Engineer: The target is a Eubacteriales protein containing the putative catalytic core domain of the NTP pyrophosphohydrolase MazG.

Target sequence: MELVQVYDQYKNINKTLEAFLEKYIETEETMSAQSLQEIFQDTQGGIEKLLNDAAEVQVDCEHENDLKDLKYLMTDTLFLLMDLSNFCAHNEMGRCKMRAINYLGKRKRVEVFGQ

Starting nanobody, numbered sequentially along the chain: EVQLVESGGGVVQPGGSLRLSCAASGFSLSLYTMYWYRQAAGIERELIARIRSNGTTNYVDSVKGRFTISRDNSENTMYLQMNSLRAEDTGLYYCAKRDLVYRPTDDNLIWGQGTLVTVSS

In silico complex, binder last:
Amino acid sequence: MELVQVYDQYKNINKTLEAFLEKYIETEETMSAQSLQEIFQDTQGGIEKLLNDAAEVQVDCEHENDLKDLKYLMTDTLFLLMDLSNFCAHNEMGRCKMRAINYLGKRKRVEVFGQ
Amino acid sequence: EVQLVESGGGVVQPGGSLRLSCAASGFSLSLYTMYWYRQAAGIERELIARIRSNGTTNYVDSVKGRFTISRDNSENTMYLQMNSLRAEDTGLYYCAKRDLVYRPTDDNLIWGQGTLVTVSS
Repeated sequence: MELVQVYDQYKNINKTLEAFLEKYIETEETMSAQSLQEIFQDTQGGIEKLLNDAAEVQVDCEHENDLKDLKYLMTDTLFLLMDLSNFCAHNEMGRCKMRAINYLGKRKRVEVFGQ
Repeated sequence: EVQLVESGGGVVQPGGSLRLSCAASGFSLSLYTMYWYRQAAGIERELIARIRSNGTTNYVDSVKGRFTISRDNSENTMYLQMNSLRAEDTGLYYCAKRDLVYRPTDDNLIWGQGTLVTVSS
């Protein structure tokens, strides 16, 4: 698995997730906590797979920081999904929305890994 | 565009075997939970098997020990090996994936067109 392949797969998942969260936040009608939990757990599984793939990536010295930055972004997304799943499981839906709002805000300020 | 295309259905005698395929495009199959559903005439689609991104599989009781879900990530294809087929396994078989588009009134699943399995004596 090459660094670019892991990055492209992560970018696609995260962009889809961000679009989902944007709609979730702005929509008055909401999915059930159970349905949201299943979506977040499924997405969490995908990010865990990518982190495992990234652990097998070998790069030259000039790309070590790029790999480190990618792993940081994926881990940040993983912690988001774990928090969202936990809030849904405990029916803490106000916390779930606020966590999503904060993630989206942070990501608008952070430069995206790669070109 | 996300697409799922089922194939491998056909006519088989009771006790026979079939292998269904689900070819995926527009996404990496290995990163998502994938499902097999079936629909008998006059009945709603029912979930029969799933495979999670970590490889964990689950089956409904009626197919345990007879059906095996698997995938080939290099071919971006999921499979359902069906052994010891019975008349009640007759139906239209769909593979499915959860769609990450927020729609509070939808079930958020994308299906293929299905492949027909007929088990007849």

Analyst: Every structure and binding outcome here is computed, and none has been checked by experiment.

Engineer: What does Pro104Met do in the binder's CDR3?

Analyst: Predicted affinity falls. Proline rests against target loop residues Glu29, Thr30 and Met31. Methionine keeps Met31 and reaches target Phe20, Lys23 and Tyr24, but binder Tyr102 loses those same residues. Methionine seems to displace a better partner, and new hydrogen bonds to target Thr30 and Ser35 do not compensate.

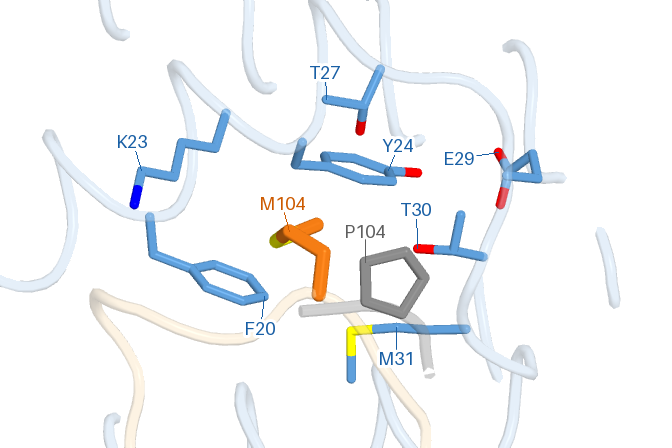
Pro104Met near target Phe20, Lys23, Tyr24 and Met31, with the old side chain gray, the new one orange and target residues blue. Throughout, dashed lines are the polar contacts of just the one model drawn; the text follows the consensus of the predictions, so the two can differ.

Engineer: And Pro104Lys?

Analyst: Predicted affinity is about level, so proline stays. Lysine gives up proline's loop packing and only brushes target Thr27. That packing appears dispensable, provided binder Tyr102 keeps its place.

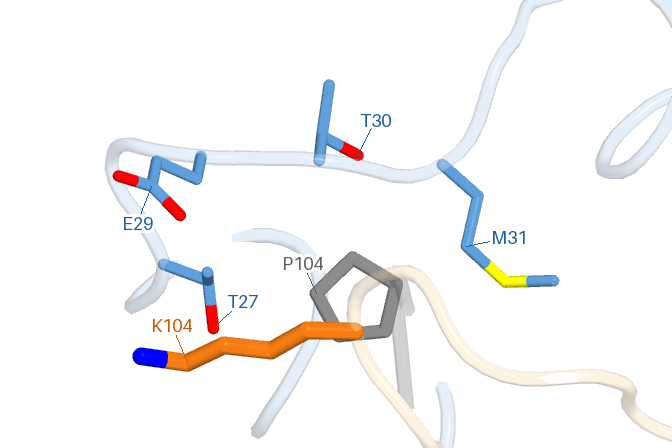
Pro104Lys with target Thr27, Glu29, Thr30 and Met31.

Engineer: How about Arg98Lys, also in CDR3?

Analyst: Predicted affinity rises, making this variant the incumbent. Lysine keeps the salt bridge to target Glu38 but sheds arginine's packing against Glu38 and Ile39. In CDR1, binder Ser28 gains a hydrogen bond to target Gln9, and binder Tyr32 replaces Leu31 against target Ile13. The smaller cation may let the binder settle more comfortably.

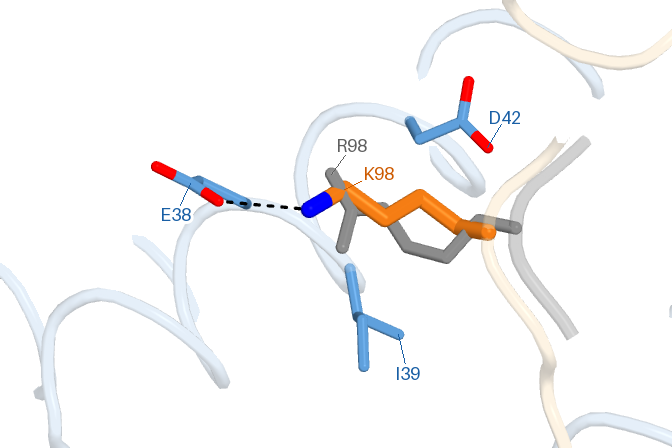
Arg98Lys beside target Glu38, Ile39 and Asp42.

Engineer: What follows from Lys98Leu?

Analyst: Little change in predicted affinity, and lysine is retained. Leucine trades the salt bridge for packing against target Glu38 and Asp42, while binder Asp106 gains a hydrogen bond to the backbone of target Ser32. Charge is apparently optional here if the side chain can pack instead.

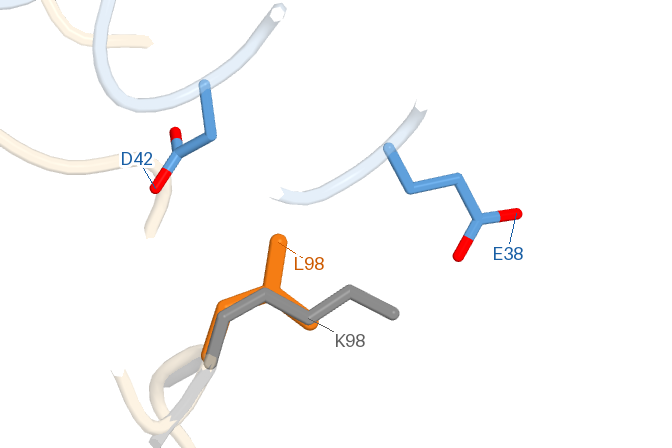
Lys98Leu next to target Glu38 and Asp42.

Engineer: What about Val101Met, further along CDR3?

Analyst: It is expected to reduce affinity sharply. Either side chain merely grazes target Phe20, but binder Ser28 and Tyr32 lose their hold on target Gln9 and Ile13. Valine may support a loop shape that positions the rest of the binder.

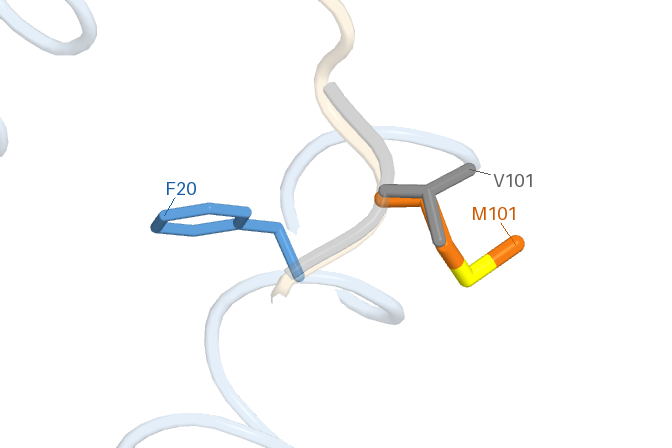
Val101Met near target Phe20.

Engineer: In CDR1, how does Thr33Tyr fare?

Analyst: Predicted affinity falls steeply. Threonine hydrogen-bonds to target Asp42 through both backbone and side chain. The tyrosine variant has no reliable placement on the target, so there are no new contacts from which to read the cause.

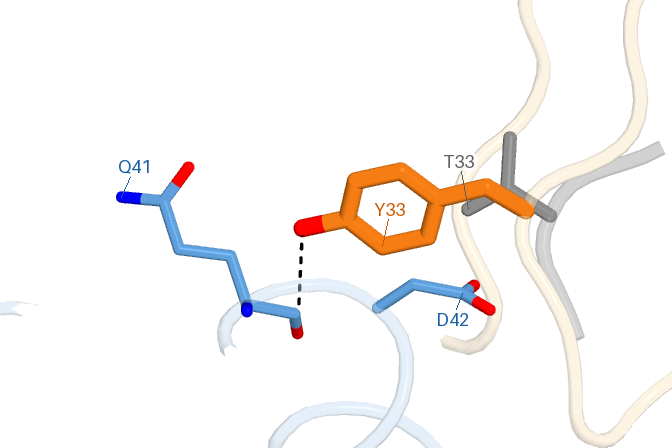
Thr33Tyr with target Gln41 and Asp42.

Engineer: Back in CDR3, what does Val101Thr give?

Analyst: A decrease in predicted affinity, milder than with methionine. Contact with target Phe20 stays marginal, and the same CDR1 contacts with target Gln9 and Ile13 vanish. Threonine has valine's branched shape but is polar, suggesting that both shape and hydrophobicity count.

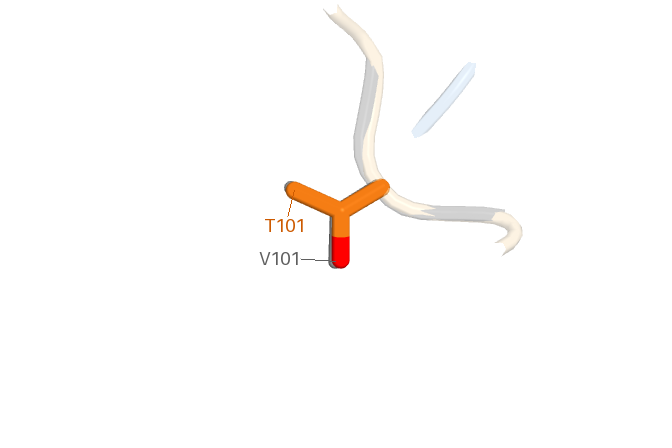
Val101Thr, with no target residue near enough to be drawn.

Engineer: And Leu100Ile next door?

Analyst: Predicted affinity holds steady, so leucine remains. Isoleucine keeps target Thr16 and adds Phe20 and Ile39, while binder Tyr102 gains loop contacts and binder Leu31 swaps target Gln9 for Ile13. Either isomer seems to suit this largely nonpolar patch, and the extra contacts bring no clear benefit.

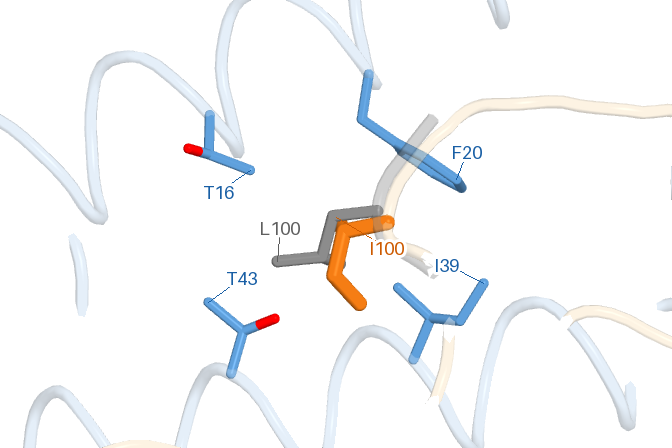
Leu100Ile among target Thr16, Phe20, Ile39 and Thr43.

Engineer: What happens with Arg103Phe in CDR3?

Analyst: Predicted affinity decreases greatly. Arginine only skims target Met31, and phenylalanine only skims target Thr27. Elsewhere, binder Leu31 takes over target Ile13 from Tyr32, and binder Leu100 picks up target Ile39. These modest shifts do not explain so large a loss.

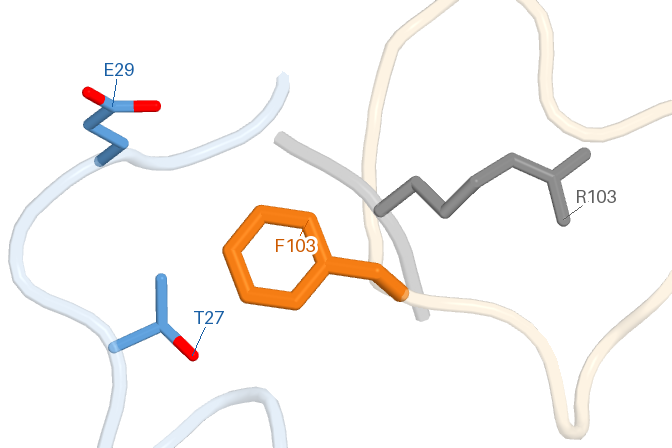
Arg103Phe near target Thr27 and Glu29.

Engineer: Suppose CDR1 takes Ser30Tyr, Tyr32Leu and Thr33Lys together.

Analyst: That is expected to reduce affinity severely. In the incumbent, Ser30 lies at the edge of target Lys49, Tyr32 leans on target Ile13, and Thr33 bonds to target Asp42. The variant has no dependable binding orientation, and the loss cannot be assigned to any one edit.

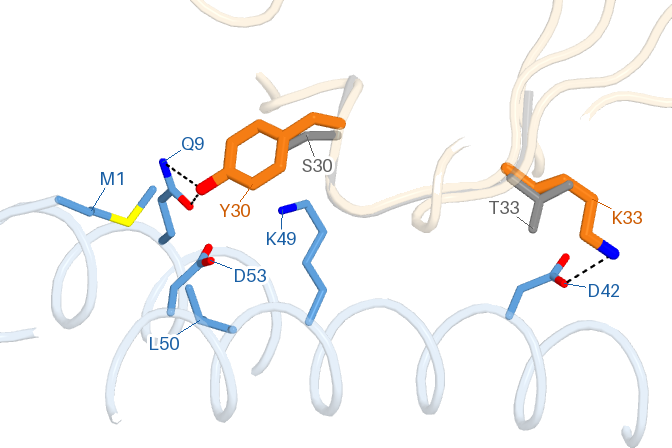
Ser30Tyr and Thr33Lys with target residues including Gln9, Asp42, Lys49 and Leu50.

Engineer: How does Lys98Ala compare with the incumbent?

Analyst: Predicted affinity falls a long way. Alanine loses the salt bridge to target Glu38 and hardly reaches Asp42, and binder Ser28, Tyr32 and Pro104 also lose contacts. Since leucine is tolerated, this position probably needs enough length to meet the target helix, through either charge or packing.

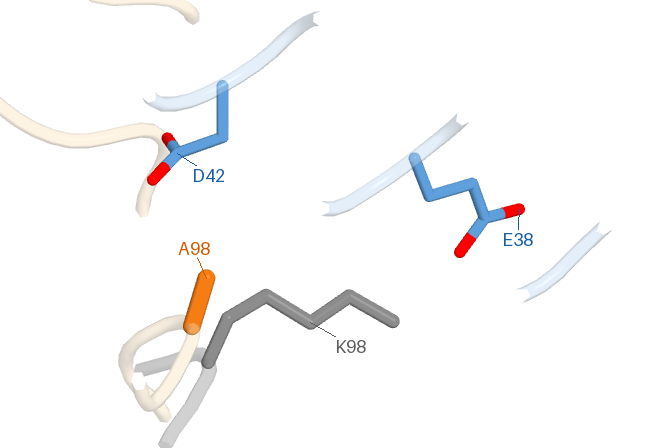
Lys98Ala beside target Glu38 and Asp42.

Engineer: What about Thr33Phe?

Analyst: Predicted affinity increases, and the edit joins Lys98 in the incumbent. Phenylalanine keeps the backbone hydrogen bond to target Asp42 and lays its ring against Gln41 and Asp42. That packing seems to outweigh losing threonine's side-chain bond and the contacts of binder Ser28 and Tyr32 with target Gln9 and Ile13. A ring evidently fits, so tyrosine's trouble may lie in its added hydroxyl.

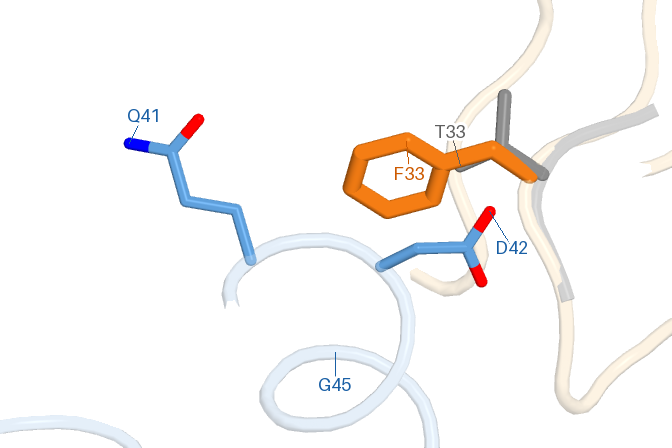
Thr33Phe with target Gln41, Asp42 and Gly45.

Engineer: What does the charge reversal Arg103Asp do?

Analyst: Predicted affinity falls heavily, and the binder can no longer be placed with confidence. Arginine's faint contact with target Met31 does not account for that. With phenylalanine also faring poorly, arginine may help organize CDR3 in these designs.

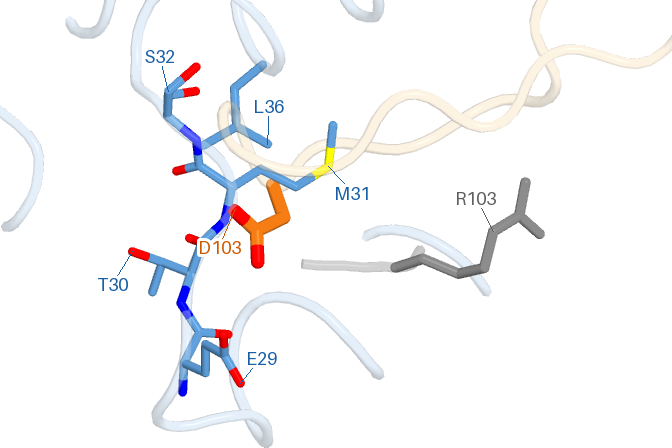
Arg103Asp laid onto the earlier design's pose, near target Glu29, Thr30, Met31, Ser32 and Leu36.

Engineer: And Ser30Met in CDR1?

Analyst: It is expected to reduce affinity markedly. Serine makes only glancing contact with target Lys49, yet the methionine variant has no trustworthy docked arrangement. The contacts leave this unexplained.

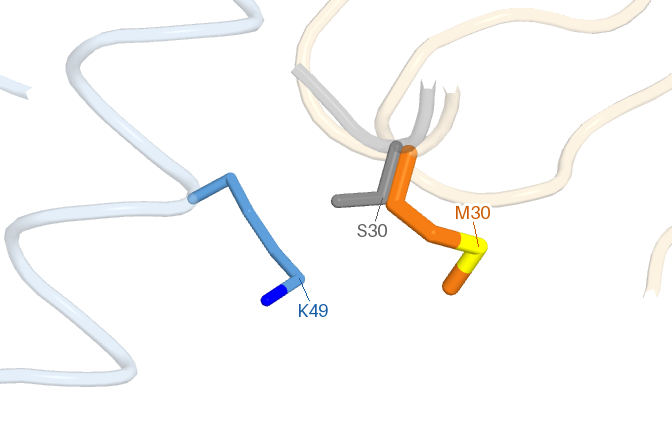
Ser30Met laid onto the earlier design's pose, beside target Lys49.

Engineer: How do Tyr32Arg in CDR1 and Arg103Asp and Asp106Gly in CDR3 do together?

Analyst: They are expected to enhance affinity, and all three enter the incumbent. Binder Tyr32 only brushes target Ile13 and Asp42, whereas arginine forms a salt bridge with Asp42. Binder Asp103 stays marginal at target Met31, and Gly106 drops aspartate's light contacts with target Ser32 and Ser35. The salt bridge is a plausible contributor, but no variant isolates it. Arg103Asp, so damaging alone, is accommodated here, perhaps because removing Asp106 offsets the loop's added negative charge.

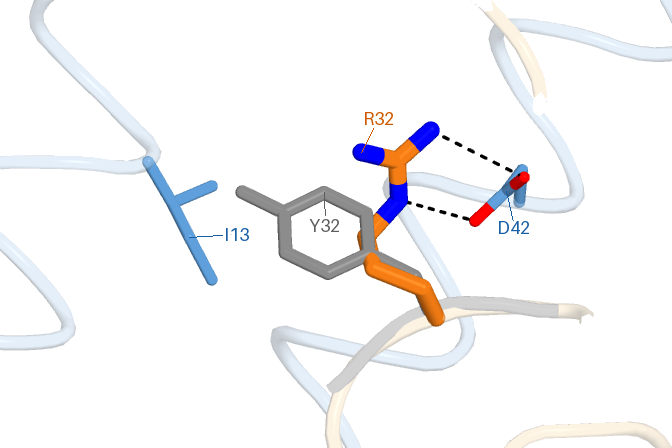
Tyr32Arg with target Ile13 and Asp42.

Engineer: From there, what does Phe33His do?

Analyst: Predicted affinity decreases. Histidine preserves the backbone hydrogen bond and packing at target Asp42 but loses Gln41. Its smaller, more polar ring probably covers this stretch of helix less well.

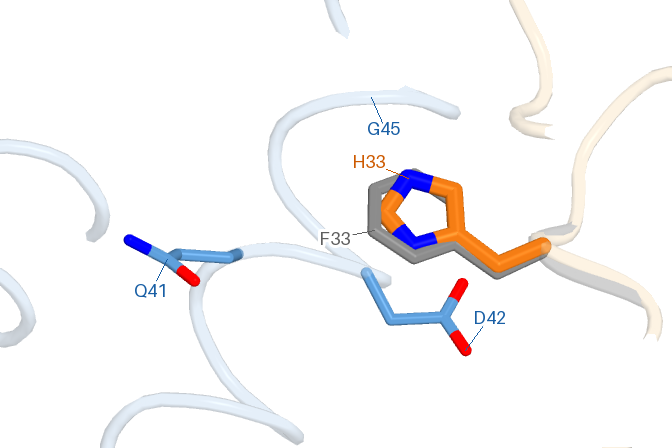
Phe33His near target Gln41, Asp42 and Gly45.

Engineer: What does Ser30Met do on this incumbent?

Analyst: Predicted affinity is essentially unchanged, and serine stays. Both side chains just graze target Lys49, while binder Leu31 regains target Ile13. The same edit is very costly on the previous incumbent, so the present interface may be better able to absorb it.

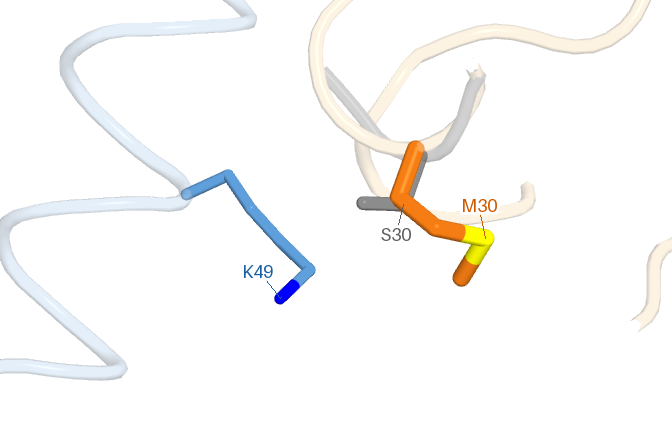
Ser30Met next to target Lys49.

Engineer: And Ser30Gln and Phe33Ser in CDR1, combined with Tyr102Leu in CDR3?

Analyst: Predicted affinity falls drastically, with no reliable pose. The edits remove the ring lying on target Gln41 and Asp42, along with the ring nestled among target Phe20, Lys23, Tyr24, Thr27 and Met31. Lost aromatic packing is a likely cause, though the three edits' effects cannot be separated.

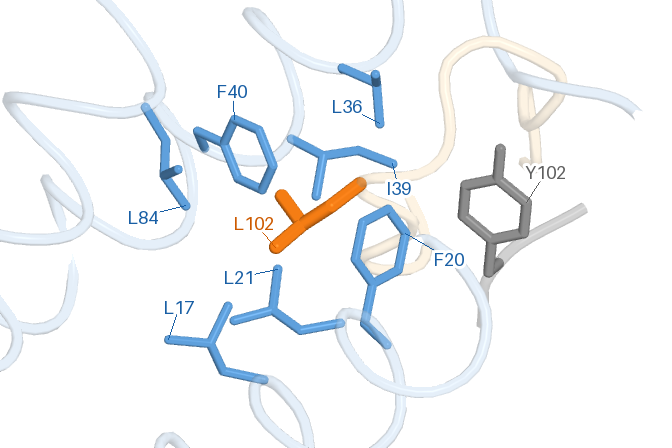
Tyr102Leu laid onto the earlier design's pose, with target residues including Leu17, Phe20, Leu36 and Ile39.

Engineer: Which design comes out best overall?

Analyst: The incumbent carrying Tyr32Arg, Thr33Phe, Arg98Lys, Arg103Asp and Asp106Gly. Its predicted affinity is far above that of the starting nanobody, and its interface is modelled with confidence.

Its sequence is: EVQLVESGGGVVQPGGSLRLSCAASGFSLSLRFMYWYRQAAGIERELIARIRSNGTTNYVDSVKGRFTISRDNSENTMYLQMNSLRAEDTGLYYCAKKDLVYDPTGDNLIWGQGTLVTVSS

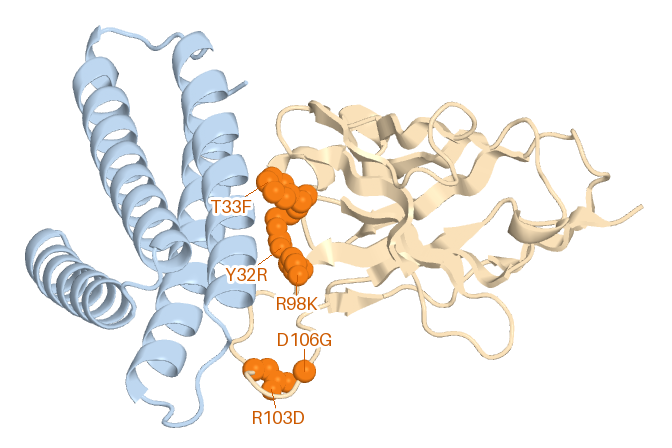
The whole final complex, with the target pale blue, the binder pale orange and side chains that differ from the start as orange spheres.

Engineer: So what does this target want from a binder?

Analyst: The predictions favor a mix of positive charge and packing along the target's acidic helix. Binder Arg32 pairs with target Asp42, and binder Lys98 with target Glu38, although leucine serves about as well at 98. Phenylalanine is the preferred residue at binder position 33, covering target Gln41 and Asp42 while keeping its backbone hydrogen bond.

Around these, binder Leu31 sits against target Gln9, Gly46, Lys49 and Leu50, and binder Ser53 bonds to the backbone of target Gly45. Leucine or isoleucine at binder position 100 suits target Thr16 and Ile39, the latter also met by binder Asn108. Binder Tyr102 packs among target Phe20, Lys23 and Tyr24 and hydrogen-bonds to the target backbone at Glu29 and Met31, with binder Pro104 alongside.

On the binder, the predictions disfavor alanine at 98, tyrosine or histidine at 33, and a methionine at 104 that appears to compete with Tyr102. They also favor caution where contact is slight: keep valine at 101, and judge edits at 30 and 103 in the full sequence, since their effects depend on the edits that accompany them.